Researcher: The target is a DUF6894 domain-containing protein from Methylobacterium, with this sequence: MPRFFIDLHDGTELVRDKDGYDLPSLEAARSQAVKIMTRIAQGLSDRPGRQDYIAAVRDDAGVVRMRFRVSLDAGPVG

The starting nanobody, numbered sequentially along its chain, is: EVQLVESGGGLVEAGGSLRLSCVASGLTSDNYTMAWFRQVPGQEREFVSHIRLSSGRTYYADSVKGRFTISRDNAKNAMYLQMNELKPDDTAVYYCAAGRYYFNPMTAPEDYDFWGQGTQVTVSS

Modelled complex:
């Protein structure tokens, strides 16, 4: 079964995926990354400013195949 | 598969100290946060402290800050909770937990995938 790695960063810290996921296809890896990004989005705070998270899906050769971004830019209007 | 085993609970007088241990097996990397939660019968599990295995970064609930210290020994796959200045309100079953870190706060039970069986801590007045 192919293995994919999903690295995450918030612009200042990289959480490198050392374990990976055994997934049958790149489409399955996409779904896994979307699930993770959805969990991140659920935890976003109401703090002012920009919260920006990027996921990078790597294959077992180390090649980045996909990227995802979740962003929240919260601030007063006016 | 990940398994967590707690030890070190017991009966202690108020003002005393205890050290809890949690030995993990099946963790394949340091991508995990490990935590202590506690539960009084009839109540939900309460967050106590966590430690991020990759960085050693710690976080404490306000009710235990300054009295409890979480630590780790990655070589032994172990996490510890040193509990000083114990109060009767600290009486509970203490659970070890582990979950993958994804930039979430790691202070709620749903953030954790693996749980130990718990160890009883009783603080008498």
């Amino acid at each position: 079964m192919p293995r994919f790695f999903i690295d995450l960063h918030d612009g200042t810290e990289l959480v490198r995926d050392k374990d990976g996921y055994d997934l049958p296809s790149l489409e399955a890896a996409r779904s896994q990354a979307v699930k993770i990004m959805t969990r991140i989005a659920q935890g976003l705070s109401d703090r002012p400013g920009r919260q920006d998270y990027i996921a990078a899906v790597r294959d077992d050769a180390g090649v980045v195949r996909m990227r995802f971004r979740v962003s929240l830019d919260a601030g007063p209007v006016g | 598969e990940v398994q967590l085993v707690e030890s070190g609970g017991g009966l202690v007088e108020a003002g005393g100290s205890l050290r809890l241990s949690c030995v993990a097996s099946g963790l394949t990397s340091d991508n995990y946060t490990m935590a202590w939660f506690r539960q009084v019968p009839g109540q939900e599990r309460e967050f106590v402290s966590h430690i991020r295995l990759s960085s050693g970064r710690t976080y404490y609930a306000d009710s235990v800050k300054g009295r409890f210290t979480i630590s780790r020994d990655n070589a032994k796959n172990a996490m510890y909770l040193q509990m000083n200045e114990l109060k009767p309100d600290d009486t509970a079953v203490y659970y070890c937990a582990a979950g993958r870190y994804y930039f979430n706060p790691m202070t709620a039970p749903e953030d954790y995938d693996f749980w130990g069986q718990g160890t009883q801590v009783t603080v008498s007045s």

Modeller: Every structure and outcome here is a computed prediction, with no experiment to confirm it.

Researcher: The binder's R52, in CDR2, forms a salt bridge with the target's E13, and its F103, in CDR3, rests against the target's L8, H9, D10, E13, V15 and Y53. Does R52G+F103Q make it stickier?

Modeller: No, it is predicted to be far less sticky, with no reliable bound arrangement. A charge pair and a well-surrounded ring vanish together, so either could be responsible. The starting design remains the incumbent.

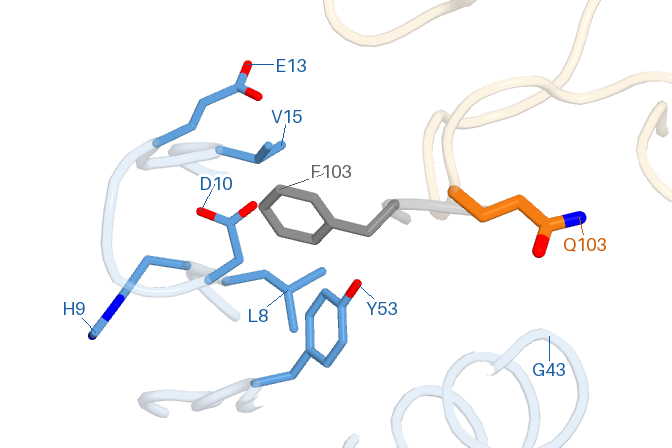
F103Q, laid onto the earlier pose near the target's L8, V15 and Y53, with the old side chain gray, the new one orange and target residues blue. In every panel, a dashed line is a polar contact in that particular model; some don't hold up in repeat predictions, and the text doesn't count them.

Researcher: In CDR1, the binder's D30 pairs with the target's K18. What's D30S+F103P likely to do to binding?

Modeller: Likely diminish it, and the placement becomes uncertain. Serine lacks the charge, while proline replaces a broad ring with a small one that constrains the backbone.

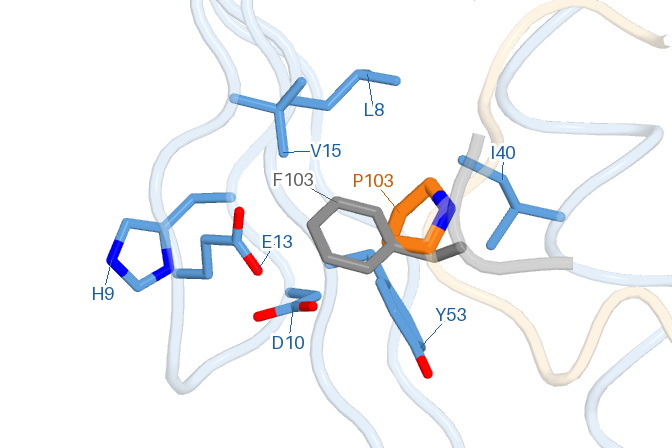
F103P with the target's L8, V15 and Y53.

Researcher: Also in CDR1, S29 hydrogen-bonds to the target's D19, which the binder's Y32 only grazes. Is S29T+Y32G an upgrade?

Modeller: No, more of a predicted sidegrade, so the incumbent stays. T29 only brushes the target's D19, and G32 makes no lasting contact. The binder shifts, losing its hold on the target's K18 but gaining contacts with I6 and V15, which may compensate.

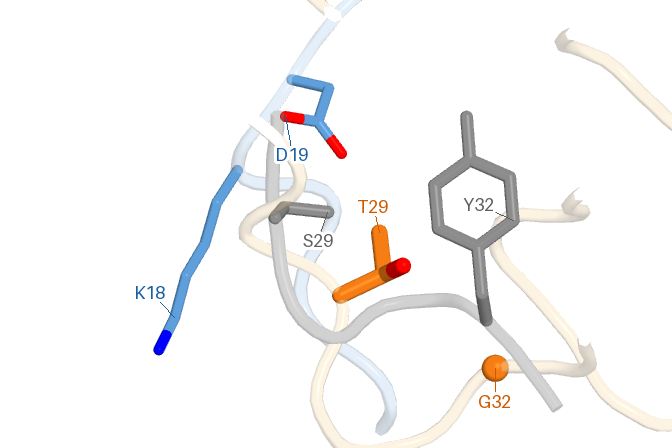
S29T+Y32G with the target's K18 and D19.

Researcher: In CDR3, D111 skims the target's R39. Predict the outcome of F103Y+D111S on complex formation.

Modeller: It is predicted to be disfavoured, with no convincing pose. The added hydroxyl may crowd the ring's site, or the lost negative charge may matter.

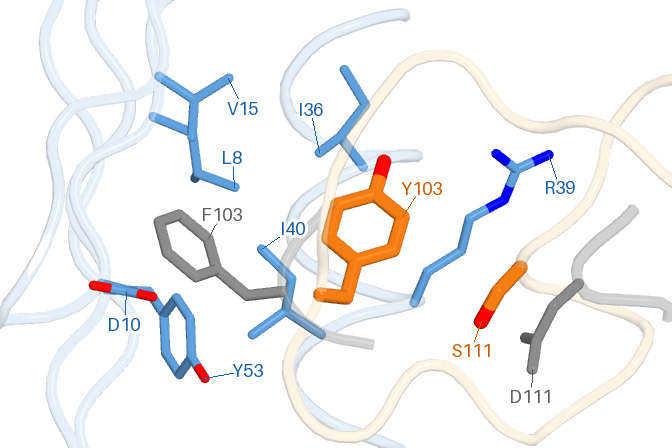
F103Y+D111S with the target's L8, R39 and Y53.

Researcher: The binder's R100, in CDR3, lies against the target's D19 and Y21. Would a Y32F+R100Y variant lose grip?

Modeller: Yes, its grip is expected to loosen, and its position is unresolved. Arginine plausibly suits this acidic target loop better than tyrosine, though the binder also loses Y32's hydroxyl.

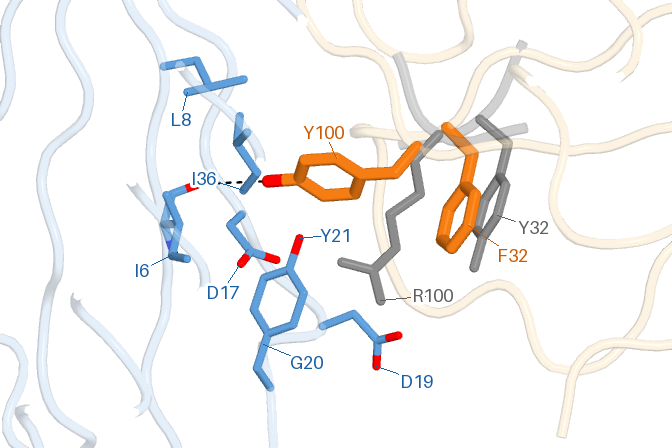
Y32F+R100Y with the target's D17, D19 and Y21.

Researcher: Does D30G+F103I, replacing the partner of the target's K18 and the ring beside its L8, make the binder stickier?

Modeller: No, less sticky in the prediction, with no dependable placement. Isoleucine is hydrophobic but has no flat face, and glycine gives up the salt bridge. Either could hurt.

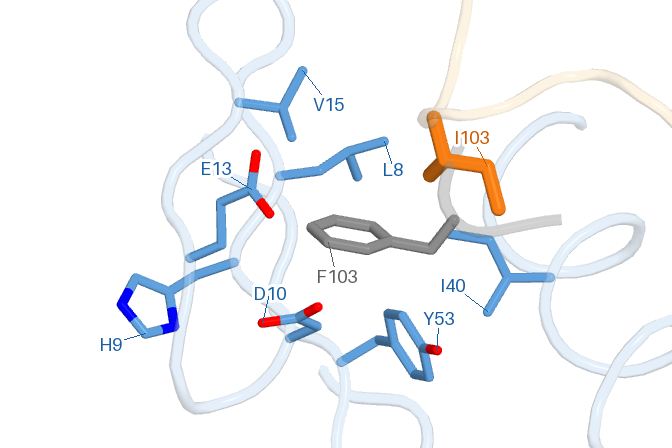
F103I with the target's L8, V15 and Y53.

Researcher: In CDR3, Y102 contacts the target's L8 and I36 and hydrogen-bonds to its Y21. What's S29A+Y102H likely to do to binding?

Modeller: Likely weaken it, leaving the pose in doubt. Alanine cannot hydrogen-bond through its side chain to the target's D19, and histidine may cover the hydrophobic patch less well.

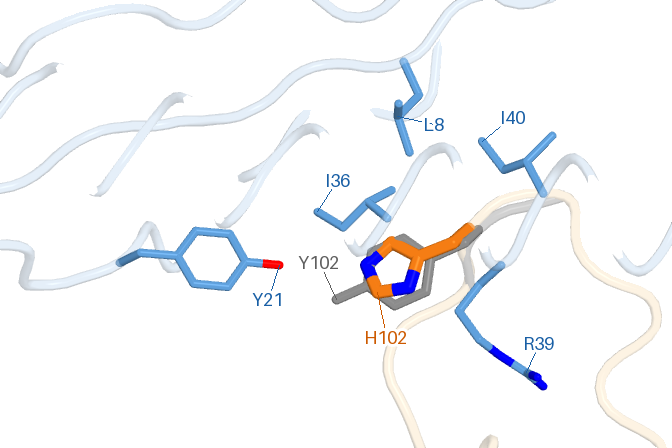
Y102H with the target's L8, Y21 and I36.

Researcher: T28, in CDR1, also hydrogen-bonds to the target's D19. Is T28S+R52K an upgrade?

Modeller: No, a predicted downgrade, without a trustworthy pose. The hydroxyl and positive charge survive, so shape may matter: lysine, for instance, lacks arginine's forked tip for engaging the target's E13.

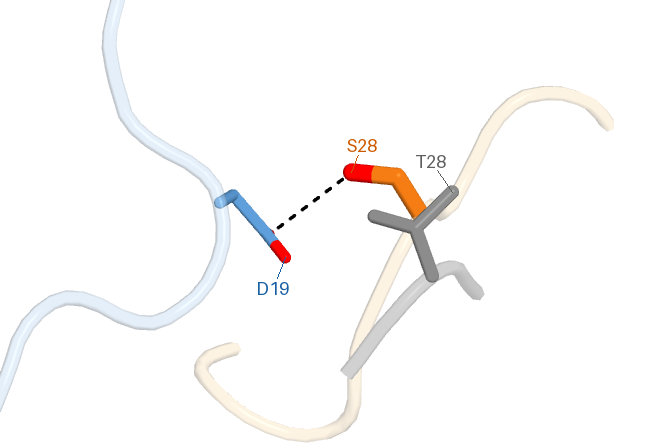
T28S with the target's D19.

Researcher: N104, in CDR3, makes only glancing contact with the target's R39. How does N104V affect complex formation?

Modeller: It is predicted to leave it about unchanged. Valine settles against R39 and I40 on the target's helix, and the binder's Y32 leans onto the target's D19. The added contact isn't enough to displace the incumbent.

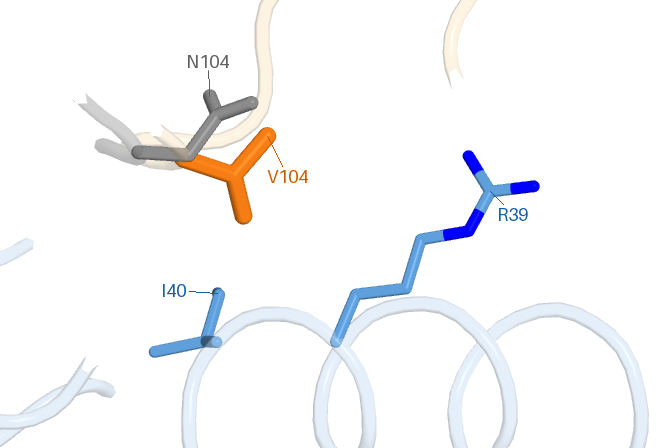
N104V with the target's R39 and I40.

Researcher: N31, in CDR1, hydrogen-bonds to the target's backbone at R16 and K18. Would N31Q loosen the grip?

Modeller: Yes, a looser grip is predicted, and no clear pose emerges. In this setting, an extra carbon may push the amide out of register with that backbone.

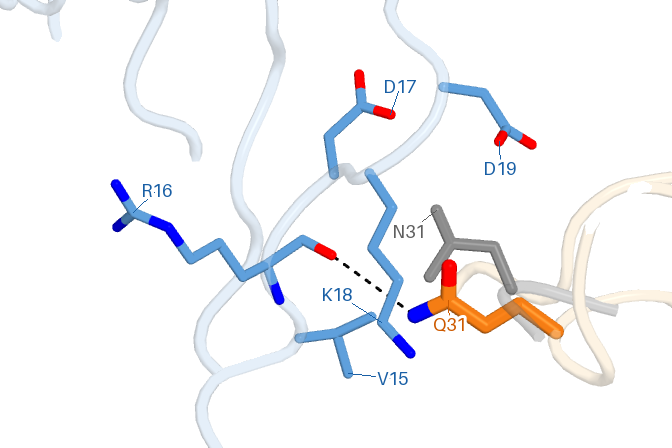
N31Q with the target's R16, D17, K18 and D19.

Researcher: Does Y102P, replacing the ring against the target's L8 and I36, make the binder stickier?

Modeller: No, it is modelled as less sticky, with an uncertain placement. Proline has little reach and may distort CDR3 right beside the binder's F103.

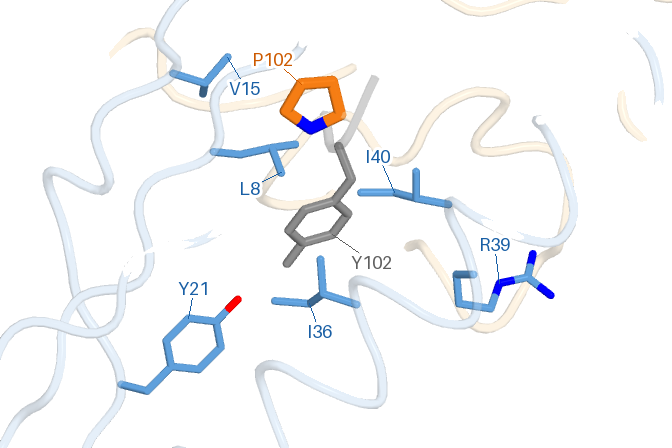
Y102P with the target's L8, Y21 and I36.

Researcher: T33, in CDR1, has no persistent contact with the target. What's T33V+N104V likely to do to binding?

Modeller: Likely enhance it, and this candidate becomes the incumbent. V104 again meets the target's R39 and I40, while the binder's N31 loses its bond to the target's K18 backbone. Since N104V alone changes little, T33V appears to make the difference in this pairing. V33 has no steady target contact either, so the contacts don't explain why.

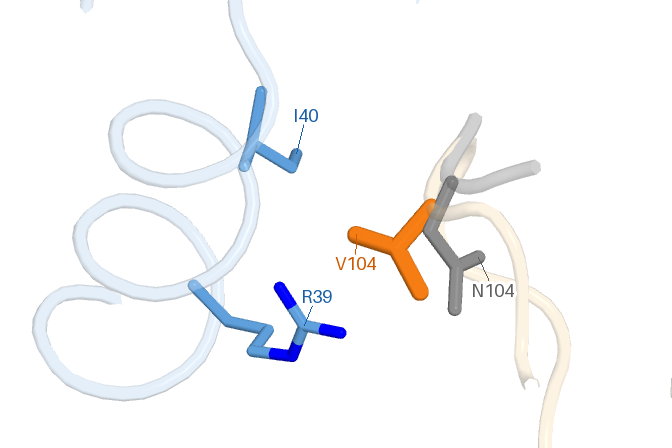
N104V with the target's R39 and I40.

Researcher: P105, in CDR3, makes no regular contact with the target. Is P105D an upgrade?

Modeller: No, a sidegrade by the prediction, and it isn't kept. Aspartate forms a salt bridge with the target's R39, but shedding water and losing proline's rigidity may cancel the benefit.

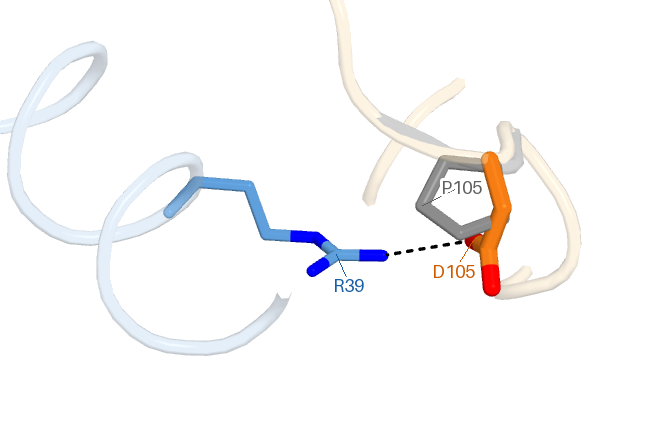
P105D with the target's R39.

Researcher: The binder's N31 now bonds only to the target's R16 backbone, and A108, in CDR3, grazes the target's R39. Predict the outcome of N31Q+A108G.

Modeller: Complex formation is predicted to be favoured, giving a new incumbent. Q31 hydrogen-bonds to the target's D17 and the backbone of K18 and D19, and rests on D19. G108 makes no lasting contact. The binder's Y32 gains a hydrogen bond to the target's D19, and its R100 trades a salt bridge with the target's D17 for a hydrogen bond to Y21. N31Q fares worse on the starting design, so glutamine's reach seems useful only with support from G108, the two valines, or both.

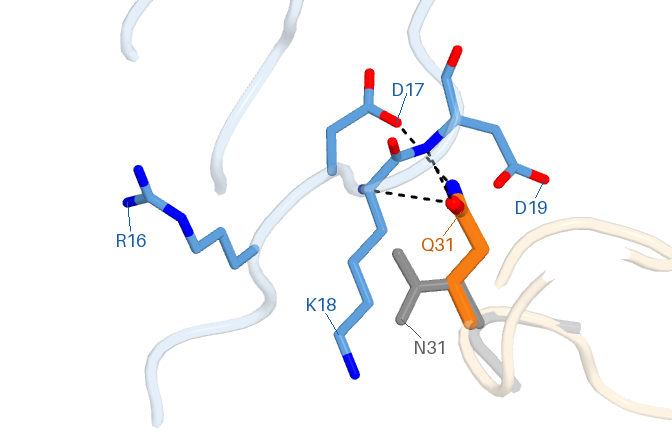
N31Q with the target's R16, D17, K18 and D19.

Researcher: F103 still sits among the target's L8, H9, D10, E13, V15 and Y53. Would F103H lose grip?

Modeller: Yes, the predicted grip loosens greatly, and no credible pose remains. This swap isolates the position, suggesting that the site wants a nonpolar ring of phenylalanine's size. That fits all the other replacements here too.

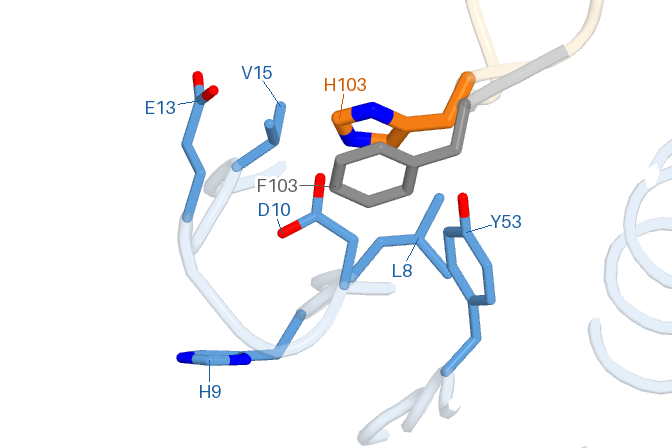
F103H with the target's L8, V15 and Y53.

Researcher: Q31 holds the target's D17 to D19 stretch, and V104 its R39 and I40. Does Q31N+V104H make the binder stickier?

Modeller: No, it is expected to be less sticky. N31 returns to the target's R16 and K18 backbone, and H104 merely brushes the target's R39 and G43. Other bonds come and go, but the reduced packing at both positions may be the cost.

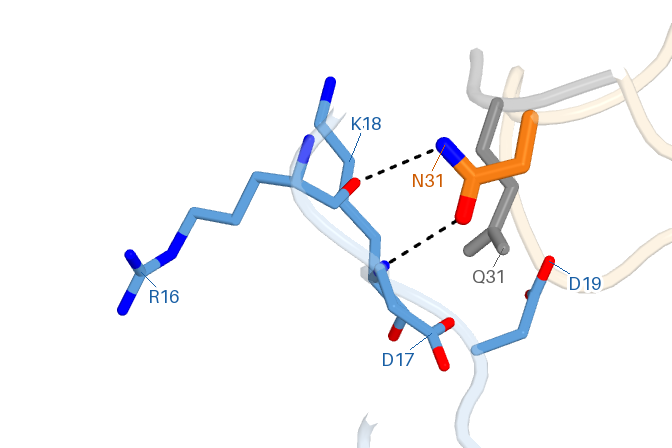
Q31N with the target's R16, D17, K18 and D19.

Researcher: Y101, in CDR3, lies against the target's V15, and the binder's R52 still pairs with the target's E13. What's R52N+Y101W likely to do to binding?

Modeller: Likely diminish it. W101 covers the target's E13 and V15, but N52 loses steady contact, and the binder's Q31 slips from the target's D17 and D19 toward R16 and K18. The bigger ring may not repay the missing salt bridge.

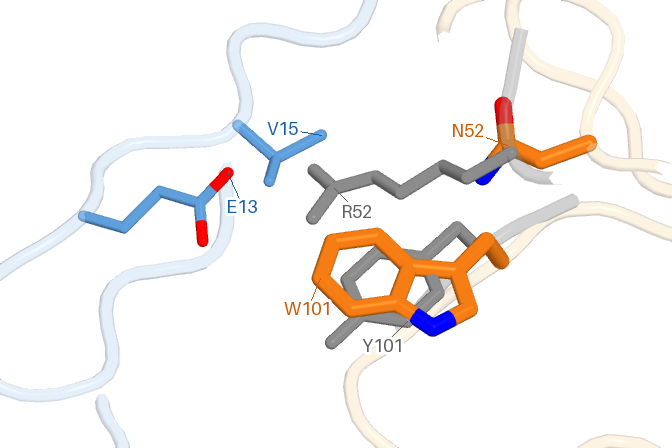
R52N+Y101W with the target's E13 and V15.

Researcher: The binder's Y102 now touches the target's L8, I36 and R39. Is Y102K an upgrade?

Modeller: Yes, a predicted upgrade, and it becomes the incumbent. K102 contacts only the target's I36, while the binder's R100 gives up its hydrogen bond to the target's Y21 and regains the D17 salt bridge. Lysine's long, flexible chain may keep some hydrophobic contact while letting its neighbour resettle. Histidine and proline lack that reach, though their results come from the starting design.

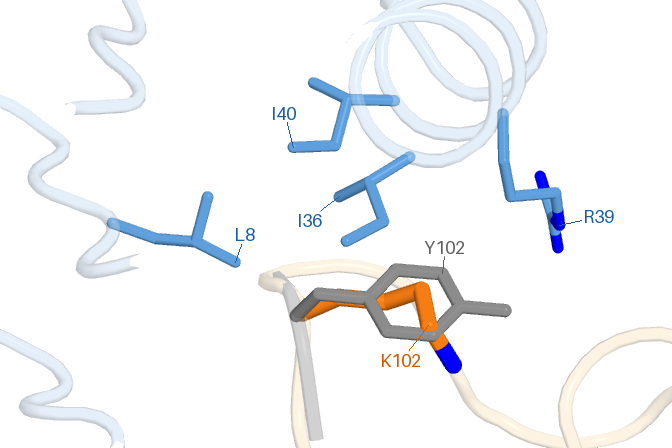
Y102K with the target's L8, I36, R39 and I40.

Researcher: Which design is best overall?

Modeller: That one, carrying N31Q+T33V+Y102K+N104V+A108G. It is predicted to bind far better than the start, with moderate confidence in the interface: EVQLVESGGGLVEAGGSLRLSCVASGLTSDQYVMAWFRQVPGQEREFVSHIRLSSGRTYYADSVKGRFTISRDNAKNAMYLQMNELKPDDTAVYYCAAGRYKFVPMTGPEDYDFWGQGTQVTVSS

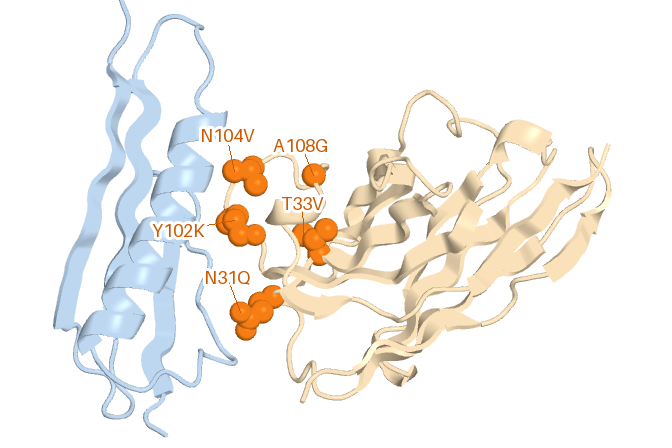
The final complex, with the target pale blue, the binder pale orange and changed side chains as orange spheres.

Researcher: What does this target want from a binder?

Modeller: The predictions favour phenylalanine at binder position 103, against the target's L8, V15 and Y53, with Y101 also covering V15. They favour complementary charges: the binder's R52, D30, R100 and D111 facing the target's E13, K18, D17 and R39, respectively, though no swap tests these singly. Around the target's D19, they favour hydrogen-bonding side chains at binder positions 28, 31 and 32, with glutamine at 31 only alongside the other retained swaps. At the target's helix, they favour lysine at 102 and compact valine at 104, the latter paired with V33.

They argue against replacing the binder's F103 or R52, and against proline or histidine at 102. Nor should an added contact be assumed to help, since a new salt bridge can leave predicted binding unchanged.